# Designing a minibinder for a HicB family antitoxin

The target is a type II toxin-antitoxin system HicB family antitoxin from Herbaspirillum.

Target sequence: MELLLAIQKDENSVFGVTVPAIEGCFSWGDTLEEAVKNARDAIEMHLDATLEIGGEIGIANVELDEVKRNFENAHFVFIEIDDRKVDRSPERINISVPRFVLNKIDDYVETRHESRSGFLARAALRTISEESDIDNTTHAPA

Starting binder: MEIFKEALEEAKKLLESGDEDFGRLYRRFRNFLIRKAKEYKLSKREAQYFFSVFGILFSELKKQ

Structure prediction before any mutation:
């Protein structure tokens, strides 16, 4: 899919990035090229972070004329993003989970206003994140 | 965290400033967040999490 970037040069010599279709998605770079490159990673990380804090993910349709009015003196760049990296819509899957583990999950989510599938997604993302950090050699149980 | 308290205070300050230009407010807040991420020497991952939390918060407060 294609996403619009609004890139504005900061007074402190950085290129600030906003993604109009994704509220609150910010990035930056010291050069225009770096800002565009960093924006790709920032979009993925922002969507993951939104899920972790219990927010709803949405990619809005944006009208270019409205965006131009809201982002004065911006460089507008269209970037292509792999749909698999930004498609956060749910997919139905069949999985086998030991009943003992499933019961623990159900007991946990019952008191926290969270769904079974929501818990599983959040826990998976947290585990993946922790194992990807080069400084993190320990596992935190959920 | 100290950085989180600073970001919340800045968001409130900007939204209470009387400026009604959403684009200008967003630009100022983004620049503040970038400046703080550099000041606290956040890693790229830490900085992006920080941006996401407060970017979403700022958008929600602005709509109210």
């Amino acid at each position: 899919m294609e996403l619009l970037l609004a890139i504005q040069k900061d007074e402190n010599s950085v290129f600030g990035v906003t993604v109009p279709a994704i509220e609150g998605c910010f990035s930056w770079g010291d050069t225009l090229e770096e800002a565009v490159k960093n924006a790709r990673d920032a979009i993925e990380m922002h969507l993951d972070a939104t899920l972790e804090i219990g927010g709803e993910i949405g990619i809005a349709n944006v009208e270019l004329d409205e965006v131009k009015r809201n982002f004065e003196n911006a460089h507008f760049v269209f970037i292509e993003i792999d749909d698999r990296k930004v498609d956060r819509s749910p997919e139905r899957i069949n999985i086998s989970v030991p009943r003992f583990v499933l019961n623990k999950i159900d007991d946990y989510v019952e008191t926290r206003h969270e769904s079974r599938s929501g818990f599983l997604a959040r826990a998976a993302l947290r585990t993946i994140s922790e194992e990807s950090d080069i400084d993190n050699t320990t596992h935190a149980p959920a | 965290m100290e950085i989180f308290k600073e970001a919340l205070e800045e968001a409130k300050k900007l939204l209470e400033s009387g400026d009604e230009d959403f684009g200008r407010l967003y630009r100022r807040f983004r620049n503040f967040l970038i400046r703080k991420a550099k000041e606290y020497k956040l890693s790229k991952r830490e900085a992006q999490y920080f941006f996401s939390v407060f970017g979403i918060l700022f958008s929600e407060l602005k709509k109210q």

Every structure and outcome here is a model's prediction, not an experimental result.

## Design 1

The starting binder is the first incumbent, or best design so far. In its helix 2, Arg27 rests on target Gln8 and Lys38 on target Trp28. Would p.Arg27Ala with p.Lys38Val make predicted binding weaker or stronger?

Prediction: Probably neither; roughly equal. Both shorter side chains only graze their partners, suggesting that the original contacts contribute little here. The incumbent stays.

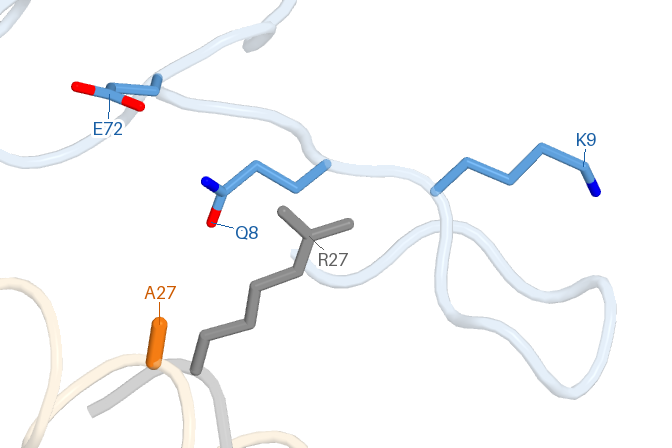
The p.Arg27Ala site near target Gln8, Lys9 and Glu72, with the old side chain gray, the new one orange and target residues blue. In every panel, a dashed line is a polar contact in that particular model; only those that persist from model to model count as bonds in the text.

## Design 2

The binder's loop residue Asp21 has no steady partner. In helix 3, Lys44 brushes target Asn38 and Ser52 hydrogen-bonds to target His46. Should p.Asp21Met, p.Lys44Arg and p.Ser52Thr be avoided?

Prediction: No, they boost binding, and all three carry forward. Met21 meets target Asn70, and Thr52 meets target Met45. Arg44 lies against target Trp28, hydrogen-bonds to its backbone and forms a salt bridge with target Glu34. Arginine's flat, charged tip suits both aromatic and acidic neighbours, though this design cannot apportion the credit.

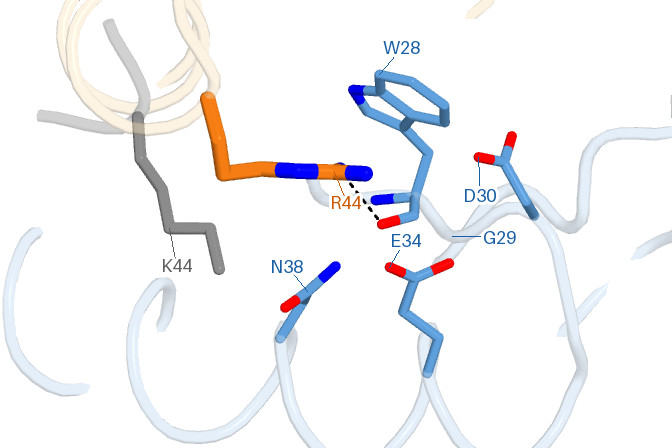
The p.Lys44Arg site with target Trp28, Glu34 and Asn38.

## Design 3

Binder Phe29 (helix 2) and Phe51 (helix 3) both touch target Phe26, and Phe51 also touches Trp28. Binder Arg30 hydrogen-bonds to target Gln8 and Thr18, pairs with Asp10 and covers Gly16, Val17 and Phe26. Do p.Phe29Leu, p.Arg30Lys and p.Phe51Arg give a firmer modelled hold?

Prediction: No, a far less firm one. No reliable bound arrangement emerges, so contacts cannot explain the result. Possibly lysine cannot replace arginine's hydrogen bonds, or a charge at 51 suits the aromatic surface poorly.

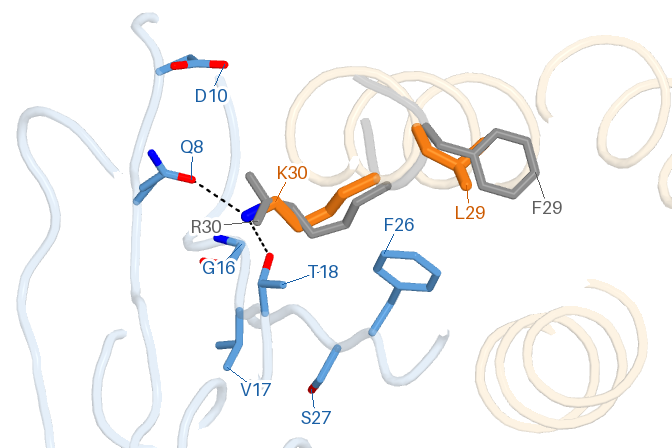
The p.Arg30Lys and p.Phe29Leu sites with target Gln8, Thr18 and Phe26.

## Design 4

Binder Phe29 leans on the ring of target Phe26. True or false: with p.Phe29Trp alone, predicted binding no longer matches the incumbent's.

Prediction: True, it binds less well. Trp29 still touches target Phe26 and binder Asn31 gains a hydrogen bond to target Asp10, but binder Gly23 loses its backbone bond to target Asn70. The larger ring may nudge helix 2 out of position.

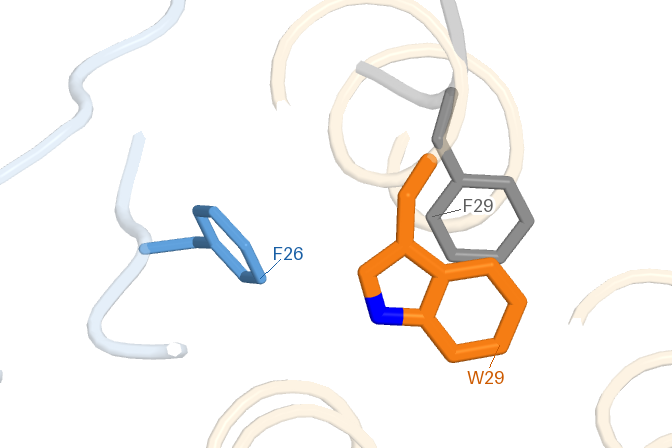
The p.Phe29Trp site beside target Phe26.

## Design 5

Along binder helix 2, Arg24 skims target Asn70 and Glu72, Arg27 engages target Gln8, Lys9 and Asp10, and Ile34 sits on target Trp28. Up, down or flat: where do p.Arg24His, p.Arg27Trp and p.Ile34Asp send predicted binding?

Prediction: Down, sharply. His24 remains peripheral, Trp27 keeps only Gln8, and Asp34 leaves Trp28. Binder Arg30 also loses its bond to Gln8. Replacing a greasy contact with a charge is a plausible cause, as is losing Arg27's polar bonds.

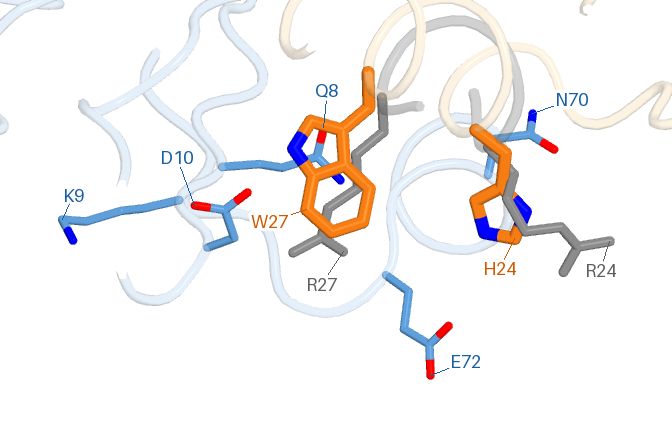
The p.Arg27Trp and p.Arg24His sites with target Gln8, Asp10, Asn70 and Glu72.

## Design 6

Binder Arg27 pairs with target Asp10, and Ile34 touches target Trp28. In helix 3, Gln48 hydrogen-bonds to target Ser27 and the Phe26 backbone while touching Ala42 and Met45. True or false: p.Arg27Asn, p.Ile34Met and p.Gln48Tyr weaken modelled binding.

Prediction: True, it becomes weaker. Asn27 hydrogen-bonds to Asp10 and Met34 spans target Val14 and Trp28. Tyr48 adds contact with Trp28 but makes neither of glutamine's bonds, and the binder shifts. Bulk may be a poor substitute for a well-placed amide.

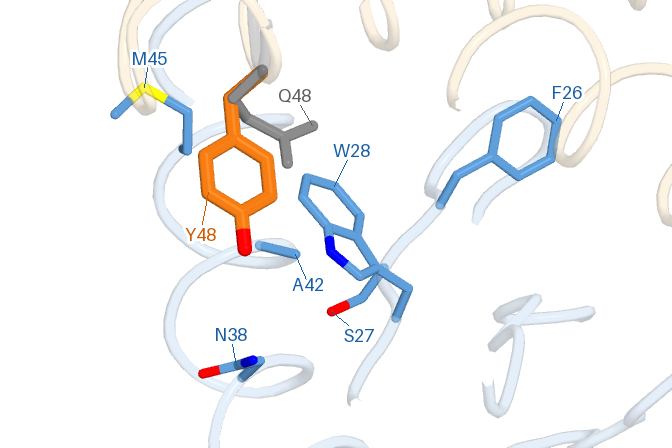
The p.Gln48Tyr site with target Phe26, Ser27, Trp28 and Met45, the old binder overlaid on the new pose.

## Design 7

Binder Lys38 lies against target Trp28. Would p.Lys38Met bind more weakly or more strongly in the model?

Prediction: Probably neither. Met38 contacts target Val14 instead. Together with the earlier valine, this suggests that position 38 needs neither a charge nor close contact with Trp28. The incumbent stays.

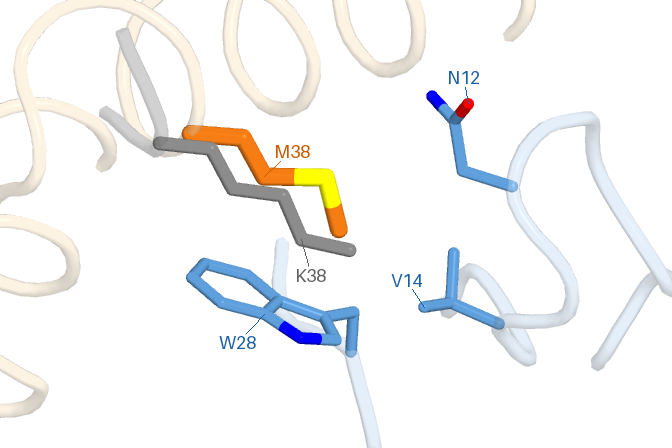
The p.Lys38Met site with target Asn12, Val14 and Trp28.

## Design 8

Binder Arg44 holds target Trp28 by side chain and backbone and pairs with Glu34. Should p.Arg44Val be avoided?

Prediction: Yes, binding drops. Val44 finds no lasting partner, and binder Gln48 loses its bond to the target Phe26 backbone. Valine is presumably too short and cannot supply the polar contacts. This single change supports a real role for Arg44.

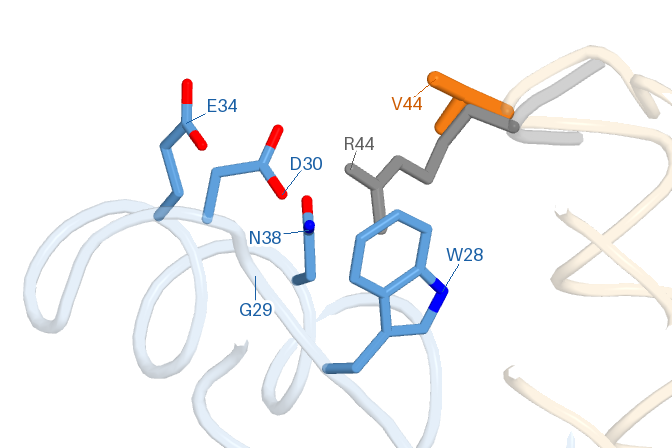
The p.Arg44Val site with target Trp28, Glu34 and Asn38.

## Design 9

Binder Phe22, in helix 2, touches target Asn70 and bonds to it through its backbone. Tyr49, in helix 3, hardly reaches target Met45. Do p.Phe22Asp and p.Tyr49Arg leave the target more firmly bound in the model?

Prediction: Yes, more firmly, and both join the incumbent. Arg49 hydrogen-bonds to target Ser129 and forms a salt bridge with Asp133, which binder Arg45 also engages. Asp22 sits near the like charge of target Glu23, so Arg49 seems the likelier contributor, although neither is tested alone.

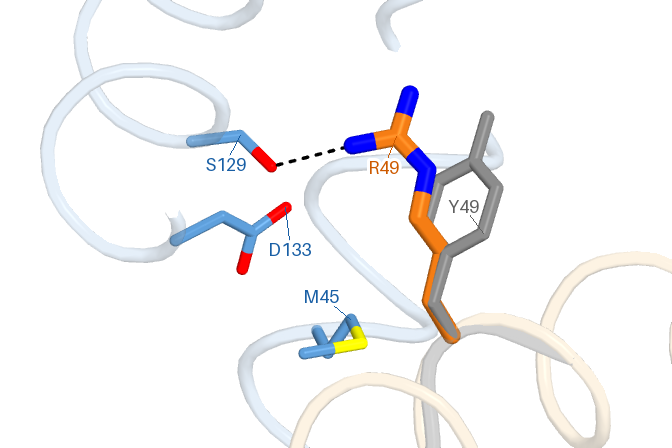
The p.Tyr49Arg site with target Met45, Ser129 and Asp133, the old binder overlaid on the new pose.

## Design 10

In the updated incumbent, binder Arg44 still grips target Trp28 but lacks the Glu34 salt bridge. True or false: p.Arg44Val lowers predicted binding in this setting.

Prediction: True, it binds less well. Valine again makes no stable contact, binder Gln48 again loses its bond to target Phe26, and binder Arg45 releases target Asp133. Arg44 apparently matters even without its salt bridge, perhaps by steadying helix 3.

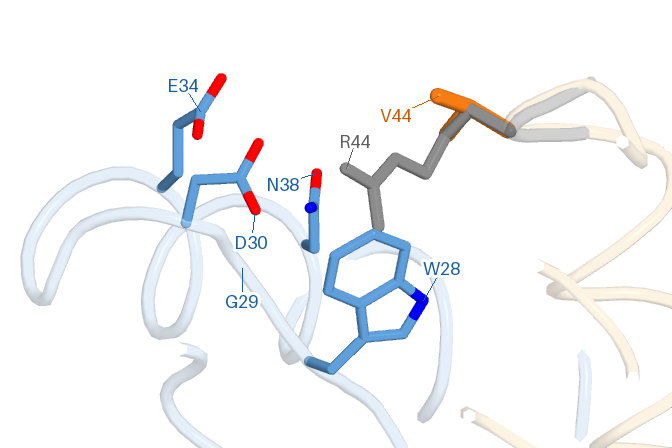
The p.Arg44Val site in the updated binder, with target Trp28, Glu34 and Asn38.

## Design 11

Binder Arg30 bonds to target Gln8, Asp10 and Thr18, Arg44 to target Trp28, and Arg49 to target Ser129 and Asp133. Up, down or flat: what is expected from p.Arg30Met, p.Arg44Glu and p.Arg49Tyr?

Prediction: Down, by a large margin. Met30 preserves the packing but none of the polar bonds, while Glu44 and Tyr49 scarcely reach the target. Losing positive charge near acidic target residues probably hurts, though no single change can be blamed.

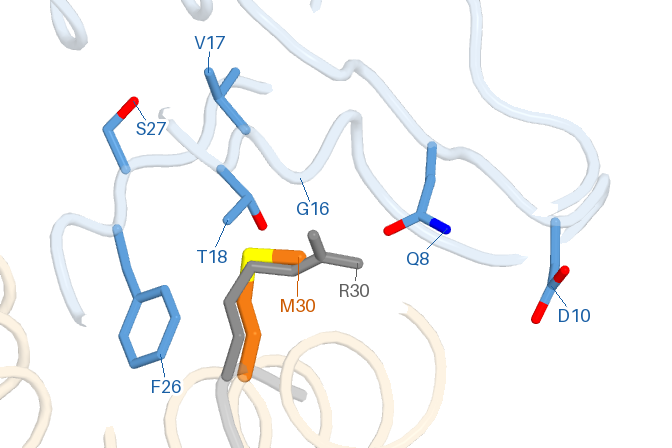
The p.Arg30Met site with target Gln8, Asp10, Thr18 and Phe26.

## Design 12

Binder Phe51 lies across target Phe26, Ser27 and Trp28. True or false: p.Phe51Leu weakens predicted binding.

Prediction: False, it becomes stronger, and Leu51 carries forward. Leucine keeps both aromatic partners, and binder Arg27 gains a hydrogen bond to the target Glu72 backbone. A smaller hydrophobic side chain may fit these rings more comfortably, though the contacts alone do not establish why.

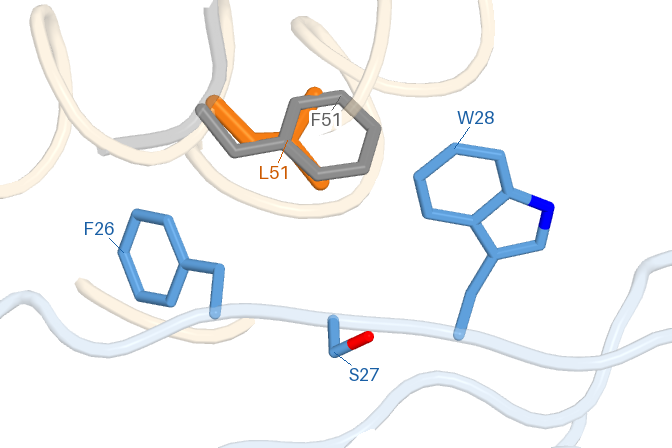
The p.Phe51Leu site with target Phe26, Ser27 and Trp28.

## Design 13

Binder Arg24 now pairs with target Glu72. Leu51 touches target Phe26 and Trp28, and Ile56, further along helix 3, touches target His46 and Ala49. Would p.Arg24Phe, p.Leu51Ile and p.Ile56Phe make modelled binding weaker or stronger?

Prediction: Weaker, most likely. Phe24 touches Glu72 without a salt bridge, Ile51 keeps leucine's partners, and Phe56 meets target His46 and Ile53. Binder Phe29 parts from target Phe26. Lost charge pairing or altered packing could each be responsible.

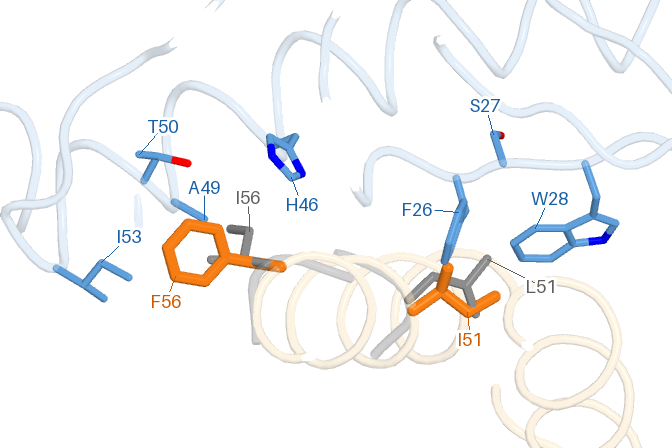
The p.Ile56Phe and p.Leu51Ile sites with target Phe26, Trp28, His46 and Ile53.

## Design 14

Binder Arg30 hydrogen-bonds to target Gln8 and Thr18, and Gln48 to target Phe26 and Ser27. Should p.Arg30Thr with p.Gln48Ile be avoided?

Prediction: Yes, binding drops steeply. Thr30 retains only contact with Phe26, and Ile48 nestles against target Trp28, Ala42 and Met45. Both positions lose their hydrogen bonds to the target's strands, and nonpolar contact seemingly cannot compensate.

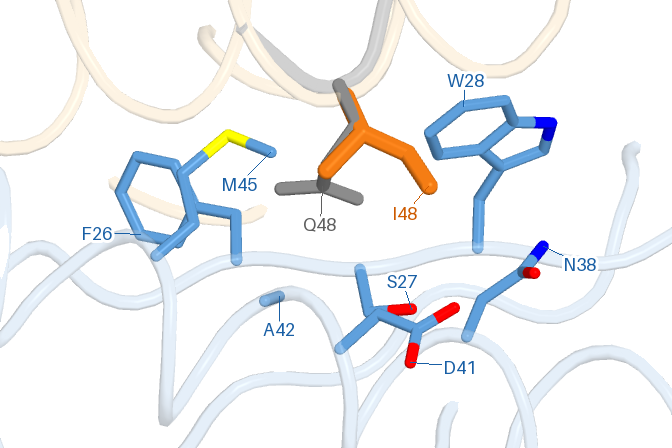
The p.Gln48Ile site with target Phe26, Ser27, Trp28, Ala42 and Met45.

## Design 15

Binder Lys38 now only brushes the target, Gln48 bonds to target Phe26 and Ser27, and Ile56 rests on target His46 and Ala49. Do p.Lys38His, p.Gln48Asn and p.Ile56Val firm up predicted binding?

Prediction: No, they loosen it. His38 stays marginal and Val56 touches target His46, Thr50 and Ile53. Asn48 keeps only target Met45, and binder Arg44 loses its bond to Ser27. Asparagine has glutamine's amide but may be a carbon too short to reach the strand.

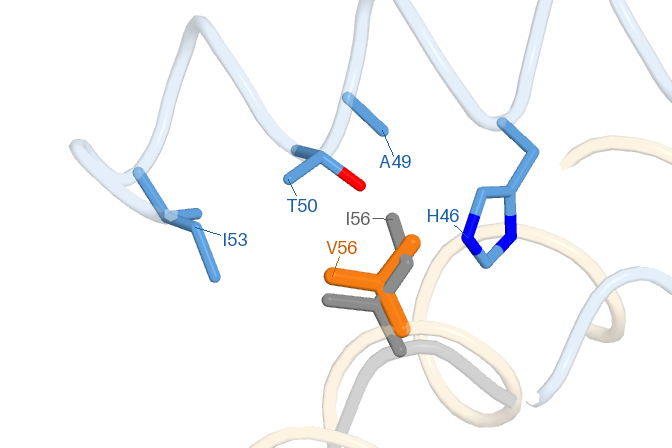
The p.Ile56Val site with target His46, Ala49, Thr50 and Ile53.

## Design 16

Binder Arg24 pairs with target Glu72, Arg30 bonds to target Gln8 and Thr18, and Arg45 rests on target Ser132 and Asn136. True or false: p.Arg24Phe, p.Arg30His and p.Arg45Ile fall short of the incumbent's predicted binding.

Prediction: True, the design binds less well. Phe24 forfeits the salt bridge and Ile45 makes little contact. His30 keeps the packing but bonds to the target Ser27 backbone instead of Gln8 and Thr18, perhaps an incomplete replacement.

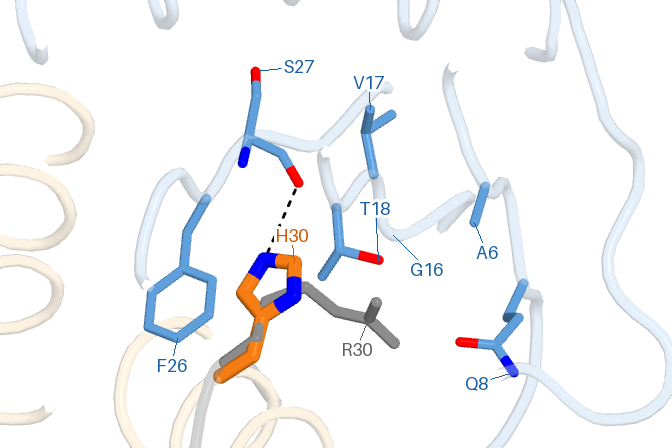
The p.Arg30His site with target Gln8, Thr18, Phe26 and Ser27.

## Design 17

In binder helix 2, the Gly23 backbone hydrogen-bonds to target Asn70, and Asn31 bonds to target Asp10. Ser59, in helix 3, touches target Glu23. Up, down or flat: how do p.Gly23Leu, p.Asn31His and p.Ser59Gln move modelled binding?

Prediction: Down. His31 and Gln59 keep their partners, while Leu23 trades the backbone bond for contact with target Asn70 and Phe71. Binder Arg27 and Arg30 each lose a hydrogen bond too. Glycine may let helix 2 approach more closely.

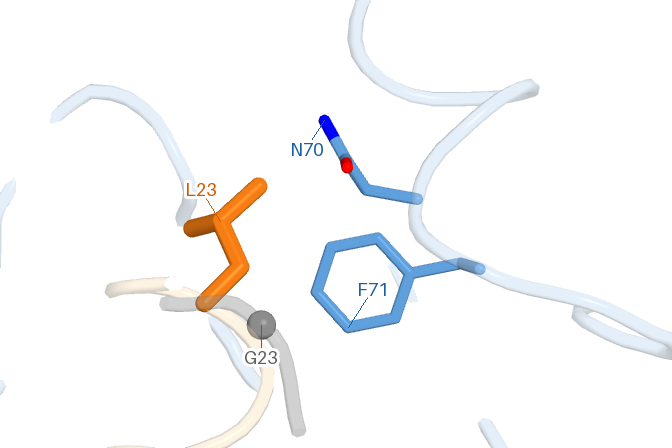
The p.Gly23Leu site with target Asn70 and Phe71.

## What this target wants

The best is Design 12, predicted to bind far better than the start. It carries p.Asp21Met, p.Phe22Asp, p.Lys44Arg, p.Tyr49Arg, p.Phe51Leu and p.Ser52Thr.

Final binder: MEIFKEALEEAKKLLESGDEMDGRLYRRFRNFLIRKAKEYKLSRREAQRFLTVFGILFSELKKQ

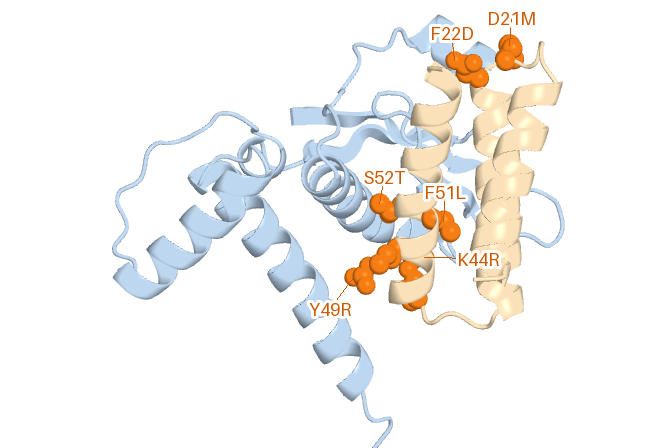
The final complex, with the target pale blue, the binder pale orange and side chains that differ from the start as orange spheres.

The predictions favor hydrophobic cover for target Phe26 and Trp28, supplied by binder Tyr26, Phe29, Leu33, Ile34 and Leu51. Bigger is not necessarily better: leucine beats phenylalanine at 51, and phenylalanine beats tryptophan at 29.

Around that patch, they favor long polar side chains on the binder: Arg44 against target Trp28, Arg30 reaching Gln8 and Thr18, Gln48 bonding to Phe26 and Ser27, and Arg49 meeting Ser129 and Asp133. Only Arg44 is tested alone, but every design replacing Arg30 or Gln48 fares worse. Binder position 38 appears tolerant.

The predictions argue against valine at binder position 44 and, less certainly, against charges at 34 or 51, bulk at 23 and giving up the pairing of binder Arg24 with target Glu72.